The target was the flagellar protein FlhE from Alcaligenes, or possibly one domain of it, and the binder was a nanobody.

Target sequence: MKIRFSIASITFIIIQFFSLTSPAYAAASFWTGLQTIKLTSLGMHQFSYNPIQLGHTIPAGAKIHRIEAHMEGDQIDRIASQTYVCWNGTTQCVQMYGKHLTTRFFNDFDASKPIYVVVRVDNFGGLYPPAFSPTSVTVYYTY

Starting nanobody: QVQLVESGGGLVQPGRSLRLSCAASGYDISEHAMAWYRQAPGKQRELVASIHFNGSANYADSVKGRFTISRDNGKNTVYLQMNSLKPEDTAVYYCNVPSRNYWGQGTQVTVSS

Predicted starting complex, target first:
């Protein structure tokens, strides 16, 4: 009488489902400044957007993630000008081509510092000065 | 040709809930901040809630813990869930794109017994 033991190989297939959890959003906010800029003459004009003077509370260590700038209205379309967006003064700038800018040029810079819109008017294109443009700056930041 | 159309306002009793929607057209909201403001009669327009393009939300102190702003970029829509409504929440509620100063026409919320 032969007693035969069959060893059944049980292959455990471990299917690991990695939970794809979205990373928690970093703490983030933004500030916006809006003013109607007034271009009175040929040459340089400078407009300051200071978040603290605008009444924004910016968390310590807030870092720029993106900046938007928008020049609105049709008068600016008639003017030959060069426009720059500058951080904390007028020496660190990016050129704005046309009426709308989105830039990461200032990423990781201090988000509590003022932004400057600098416009050099080359000619008014037949428009009788002054020319006006509602102009906004929005600074997106993380902290 | 940007339009922001608010909906979901109405008359409700204190302690009830409403959900506001803001459908945007002519403008892709996915890369921009969105905000809800309100204006009660005889008062200045005030910020209620804002939402970063990454989904992080910020609230006025008067609504923290009761209101929730959210976004659905696939539907180009922003929401305001308003729970535990109080008579002081009575206002016209406006959807806004802060970076472009776009505003909807507003939706009335009235909280009264």
């Amino acid at each position: 009488m032969k007693i035969r033991f069959s060893i059944a190989s049980i292959t455990f297939i471990i299917i690991q489902f990695f939970s794809l959890t979205s990373p928690a959003y970093a703490a983030a906010s933004f500030w916006t400044g809006l003013q109607t800029i007034k271009l009175t003459s040929l040459g340089m004009h400078q407009f300051s957007y200071n978040p603290i003077q605008l009444g924004h509370t910016i968390p310590a260590g807030a870092k720029i993630h993106r900046i938007e700038a928008h020049m609105e209205g049709d008068q600016i379309d008639r003017i030959a000008s060069q426009t720059y967006v500058c951080w904390n003064g007028t020496t660190q700038c990016v050129q704005m081509y046309g009426k709308h800018l989105t830039t990461r040029f200032f990423n990781d810079f201090d988000a509590s510092k003022p932004i400057y819109v600098v416009v050099r008017v080359d000619n008014f294109g037949g428009l009788y000065p002054p020319a006006f443009s509602p102009t906004s700056v929005t600074v997106y930041y993380t902290y | 040709q940007v339009q922001l159309v608010e909906s979901g306002g109405g008359l409700v009793q204190p302690g009830r809930s409403l959900r506001l929607s803001c459908a945007a057209s002519g403008y892709d909201i996915s890369e921009h901040a969105m905000a809800w403001y309100r204006q009660a009669p005889g008062k200045q327009r005030e910020l209620v809630a804002s939402i970063h393009f990454n989904g992080s939300a910020n609230y006025a102190d008067s609504v923290k813990g009761r209101f929730t702003i959210s976004r659905d970029n696939g539907k180009n829509t922003v929401y305001l869930q308003m729970n535990s409504l109080k008579p002081e929440d009575t206002a016209v509620y406006y959807c806004n794109v802060p970076s472009r100063n776009y505003w909807g026409q507003g939706t009335q919320v009235t909280v009264s017994s």

The site lay mostly on strands, with flanking loops. It combined the aromatic faces of FlhE's Phe30 and Tyr140, the charged Arg66, Glu68 and Glu72, and a stretch from Tyr25 to Ser29. Residues were numbered sequentially along each chain, not by an antibody scheme. All structures and changes in binding described here were computed, not observed.

The first round introduced H52Y into CDR2 and gave what was expected to be a much weaker binder. The nanobody's His52 had rested against FlhE's Ala28, Ser29 and Tyr140. With tyrosine the complex could not be modelled reliably, so crowding by the larger ring was only a possible cause.

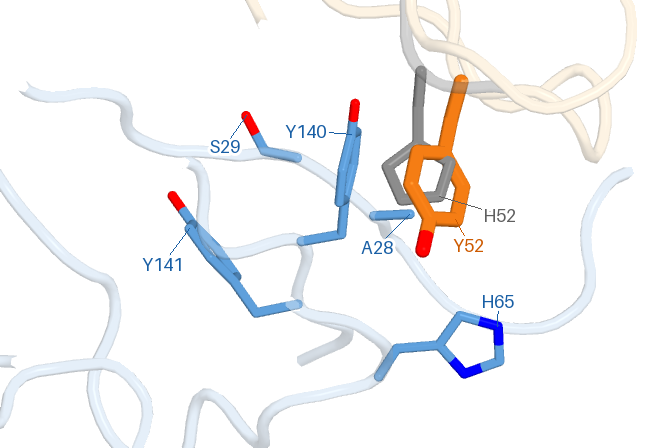
H52Y near FlhE's Ala28, Ser29 and Tyr140, with the old side chain gray, the new one orange and target residues blue. Here and below, any dashes link polar atoms that lie close in one sampled model; a bond that most other predictions lack is treated as absent in the text.

S99T, in CDR3, was expected to weaken binding. Serine had hydrogen-bonded to the target's Glu68, packed on Thr138 and made a backbone hydrogen bond to Ser136. Threonine kept the latter contacts but merely leaned on Glu68, suggesting that its extra methyl group fitted awkwardly.

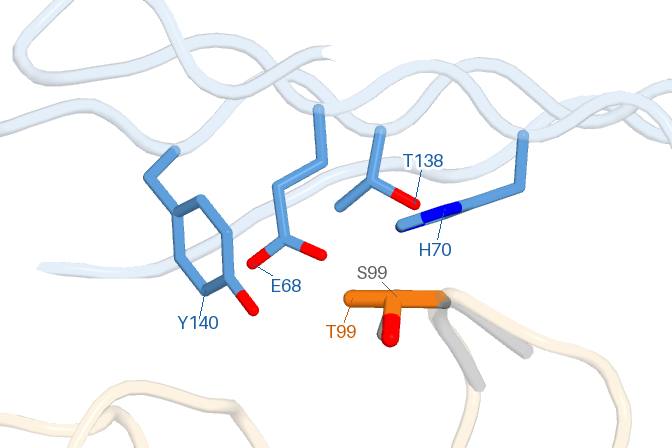
S99T with FlhE's Glu68 and Thr138.

A weaker binder was also predicted for S56R, in CDR2. Ser56 had lain against FlhE's Ala28 and hydrogen-bonded to the backbone of Ala26. Arginine stayed on Ala28 and reached Tyr25 but lost that bond, probably being too long for so close an approach.

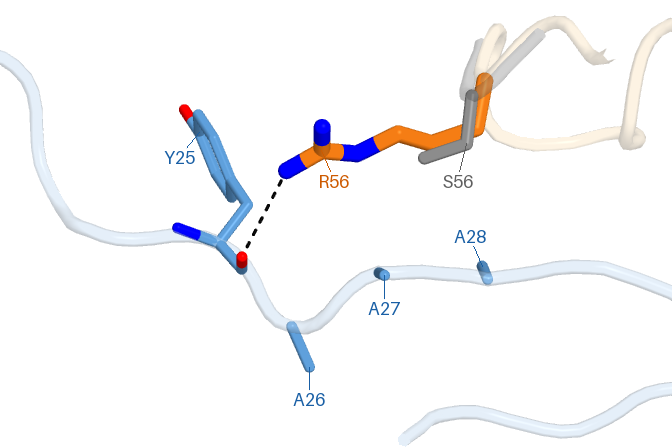
S56R beside target residues Tyr25 to Ala28.

The more conservative S56T was likewise expected to bind more weakly. Threonine still touched the target's Ala28, yet its hydroxyl made no bond to Ala26. Even one added methyl group appeared unwelcome here.

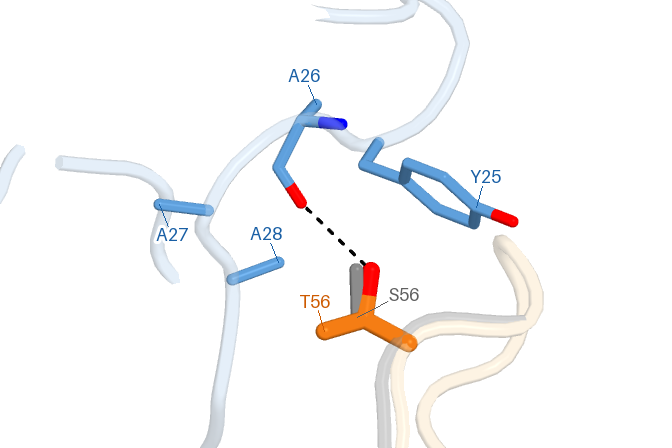
S56T with FlhE's Ala26 and Ala28.

H52M gave a weaker predicted binder. Methionine kept the histidine's packing and added FlhE's Phe30, while the nanobody's Ser56 gained a hydrogen bond to the Ala28 backbone. In CDR1, however, Glu31 lost its salt bridge with the target's Arg66, and Ala33 its backbone hydrogen bond to Tyr140. The local gains seemed to come at the expense of the neighbouring loop's fit.

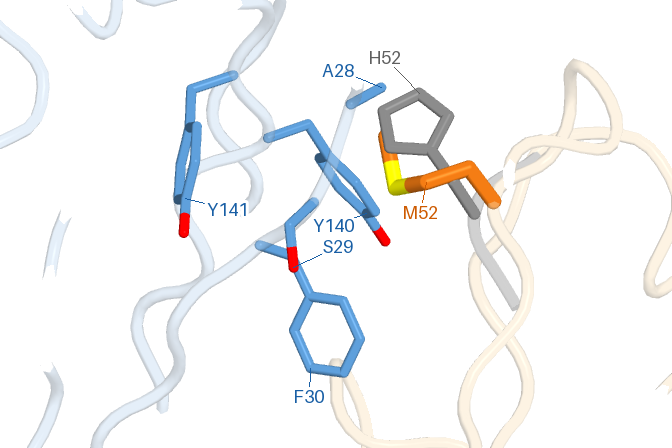
H52M among FlhE's Ala28, Ser29, Phe30 and Tyr140.

With H52S, the expectation was a far weaker binder. No trustworthy arrangement of the complex emerged. Serine was presumably too short to fill the histidine's place against FlhE's Ala28, Ser29 and Tyr140, so bulk alone could not explain this position's preferences.

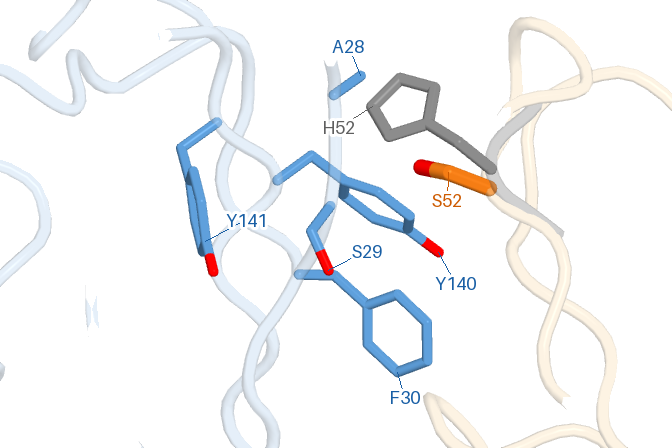
H52S with the target's Ala28, Ser29 and Tyr140.

S99K was expected to bind much more weakly. Although lysine might in principle have paired with FlhE's Glu68, the nanobody could not be placed with confidence. As with threonine, the serine's niche beside Thr138 may have been too small.

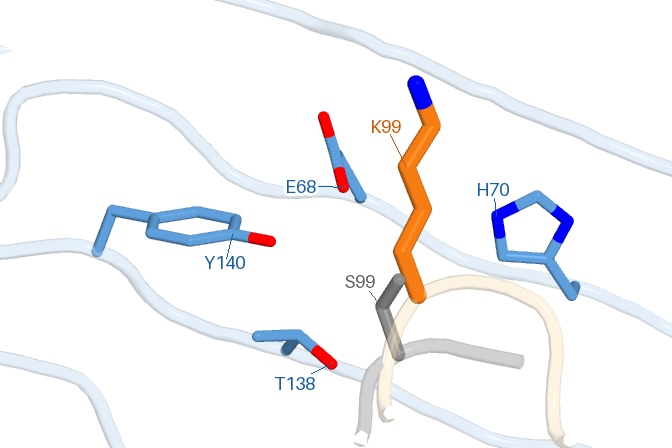
S99K near FlhE's Glu68, His70 and Thr138.

A much weaker binder was predicted from H52W, again with an uncertain binding geometry. Tryptophan retained a ring NH, but its double ring plausibly exceeded the space between the target's Ala28 and Tyr140.

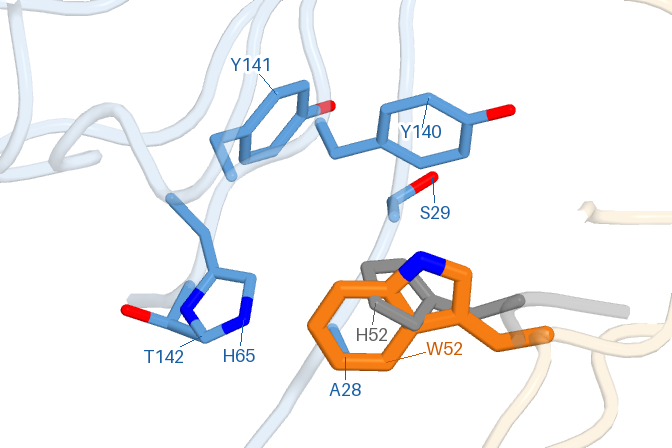
H52W with FlhE's Ala28, His65 and Tyr140.

E31D, in CDR1, was expected to leave binding about the same. The shorter aspartate kept the backbone hydrogen bond to FlhE's Arg66 but gave up the salt bridge, which therefore seemed to contribute little. The starting nanobody remained the current lead.

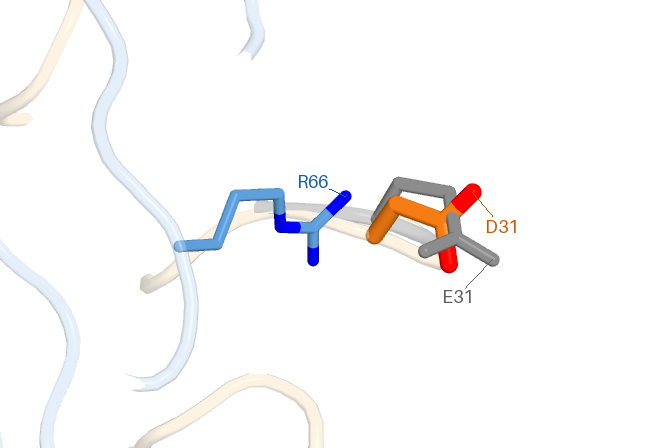
E31D beside the target's Arg66.

N58L, in CDR2, produced what was expected to be a weaker binder. Asparagine had hydrogen-bonded to FlhE's Ser29, whereas leucine only grazed it, and the nanobody shifted on the target. The polar amide had probably helped to hold this edge in register.

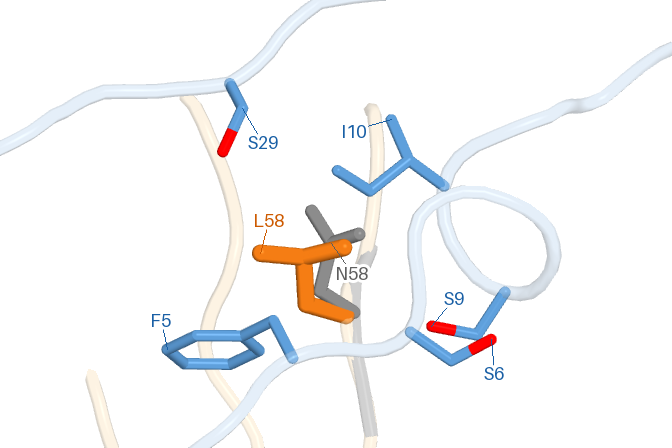
N58L with FlhE's Ser29, Ser9 and Ile10, the old binder overlaid on the new pose.

For H52F, predicted binding was far weaker. Phenylalanine offered a ring nearer the histidine's size but without its nitrogens, and no dependable model of the complex resulted. Aromatic character alone was apparently insufficient beside the target's Ala28, Ser29 and Tyr140.

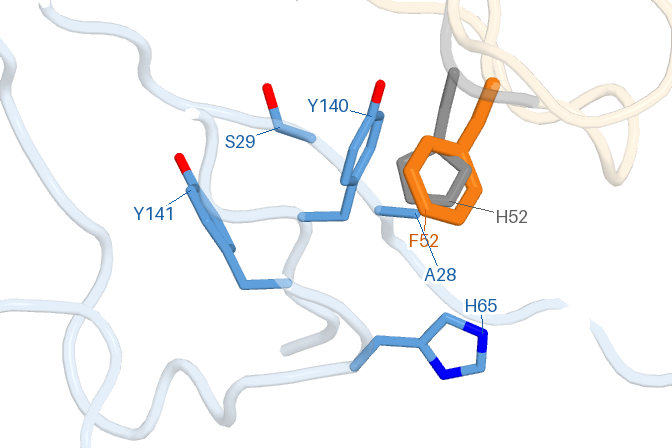
H52F near FlhE's Ala28, Ser29 and Tyr140.

P98V, in CDR3, was expected to make a weaker binder. Valine covered FlhE's Phe30 as proline had, but the nanobody's Ala33 lost its backbone hydrogen bond to Tyr140. Proline's rigid ring may thus have supported the surrounding loops as well as providing a hydrophobic contact.

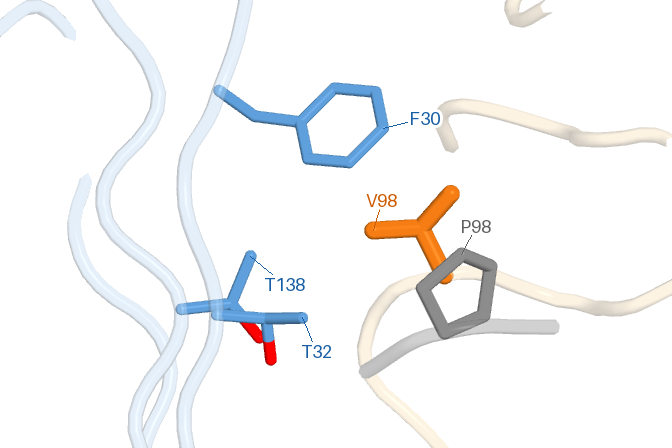
P98V with the target's Phe30, Thr32 and Thr138.

F53W, in CDR2, gave a much weaker predicted binder. Phe53 had packed against FlhE's His65, Arg66 and Tyr140. The tryptophan variant had no reliable placement, perhaps because its larger ring could not be accommodated among them.

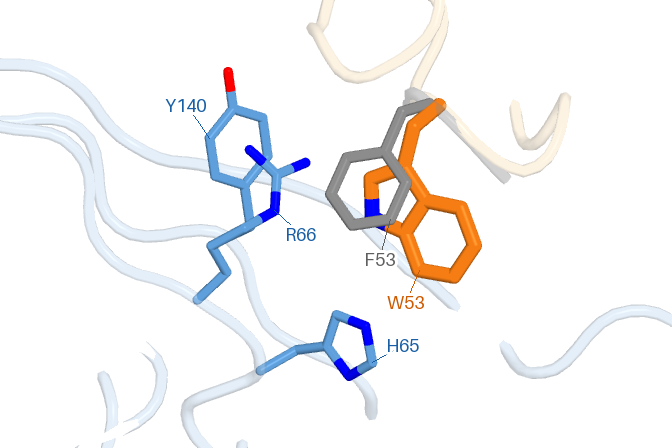
F53W with FlhE's His65, Arg66 and Tyr140.

H32S, in CDR1, was expected to yield a stronger binder and became the current lead. Histidine had hydrogen-bonded to the target's Glu68, while serine only brushed Arg66 and Tyr140. These contacts did not explain the gain, although a smaller side chain may have let the loop settle more comfortably.

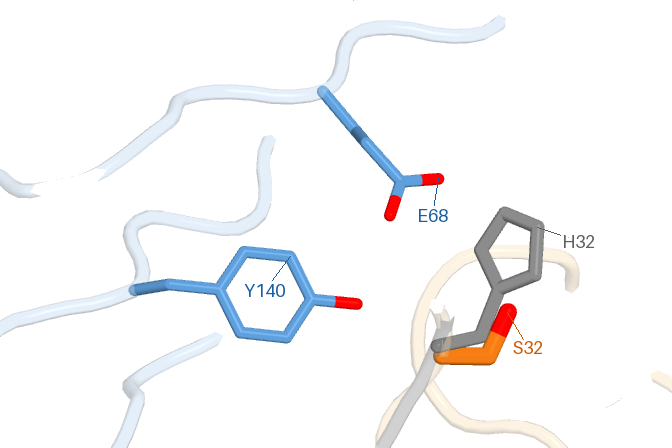
H32S near the target's Glu68 and Tyr140.

Added to H32S, S56L was expected to bind far more weakly. In the current lead, Ser56 packed on FlhE's Ala28 without bonding to Ala26, and leucine extended the packing to Ala27. A lost hydrogen bond could not therefore be the cause. Excess size, shared with arginine and threonine, was the more consistent explanation.

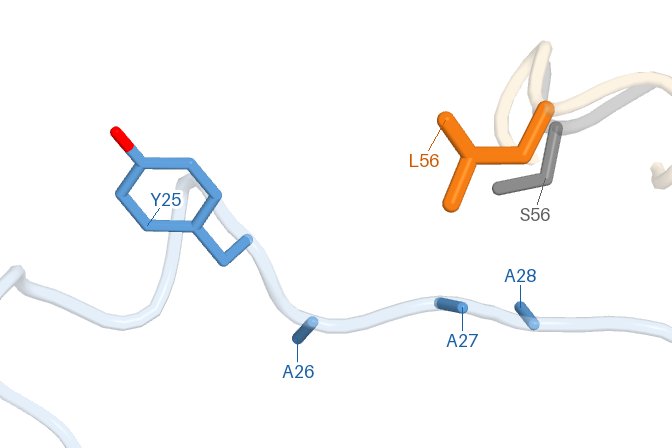
S56L against FlhE's Ala27 and Ala28.

F53P gave a stronger predicted binder and joined H32S in the current lead. Proline kept the phenylalanine's contact with FlhE's Tyr140 but left His65 and Arg66. The nanobody's Glu31 also lost its salt bridge, and His52 its packing on Tyr140. A gain despite these losses suggested that a compact residue stiffening CDR2 suited the site better than a large ring, in keeping with the tryptophan result.

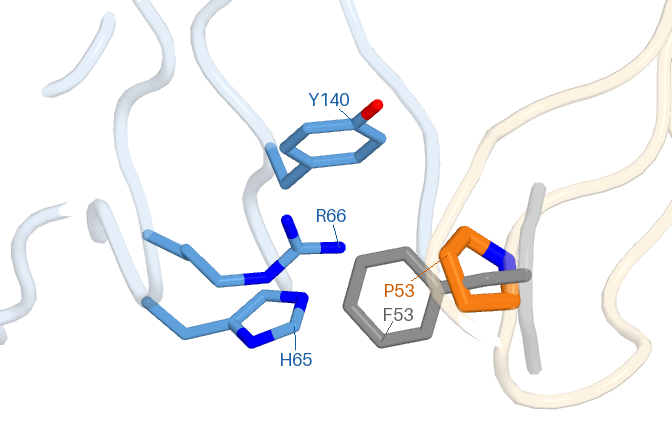
F53P with the target's His65, Arg66 and Tyr140.

On the H32S+F53P background, E31Y was expected to be a much weaker binder. The backbone hydrogen bond to FlhE's Arg66 persisted, and the salt bridge was already absent, so the contacts gave no explanation. Since aspartate had been tolerated, negative charge near the arginine or modest size may have mattered.

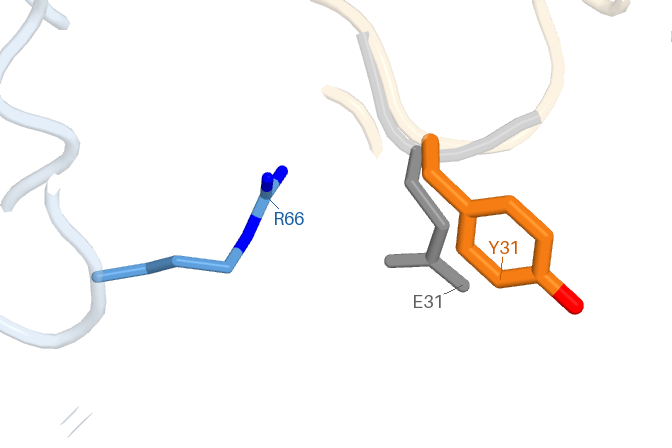
E31Y beside FlhE's Arg66.

A33G, in CDR1, was expected to strengthen binding and was kept. In the current lead, alanine had packed on FlhE's Phe30 but no longer hydrogen-bonded to Tyr140. Glycine gave up that packing and recovered the backbone bond, and the nanobody's Glu31 regained its salt bridge with Arg66. Removing the methyl group probably allowed the loop a closer approach.

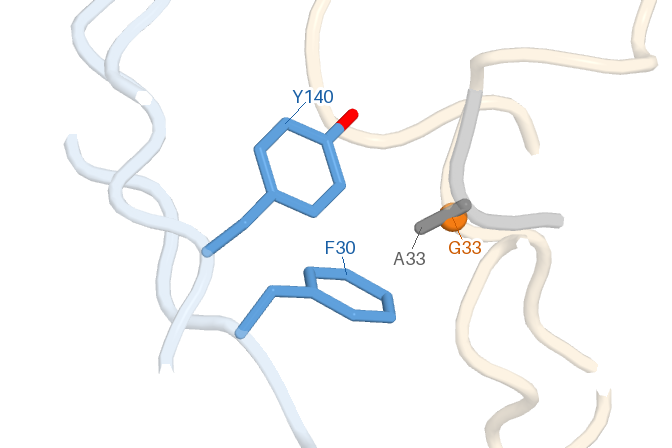
A33G with the target's Phe30 and Tyr140.

The best design overall was H32S+F53P+A33G, expected to be a much stronger binder than the starting nanobody, with a confidently modelled interface.

Final nanobody: QVQLVESGGGLVQPGRSLRLSCAASGYDISESGMAWYRQAPGKQRELVASIHPNGSANYADSVKGRFTISRDNGKNTVYLQMNSLKPEDTAVYYCNVPSRNYWGQGTQVTVSS

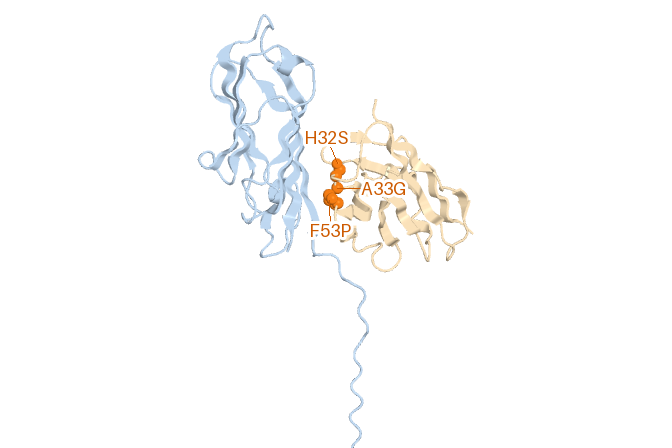
The final complex, with FlhE pale blue, the nanobody pale orange and the side chains differing from the start as orange spheres.

Taken together, the predictions favored compact side chains close to the target's strands, since every retained replacement made a residue smaller. FlhE's Tyr140 was best met by the backbone of the nanobody's Gly33 and the ring of Pro53, with a small serine at position 32. The target's Phe30 was covered by Ser50 and Pro98, where rigid proline was preferred to valine. His52 was the most demanding position: in the final model it packed on FlhE's Ala28, Ser29 and His65 and hydrogen-bonded to His65, and no larger, smaller or nonpolar alternative tested matched it.

Around this core, the predictions favored short polar residues and complementary charges. The nanobody's Ser56 and Asn58 hydrogen-bonded along the target's Ala26 to Ser29 stretch, Ser99 sat against Ser136 and Thr138, and an acidic residue at position 31 suited Arg66. Arg100, paired with FlhE's Glu72 and lying on His70, and Asn101, on Leu34, completed the interface, though neither they nor Ser50 were varied. The changes to avoid were added bulk at binder positions 31, 53, 56 and 99, a hydrophobic residue at 58, and removal of His52.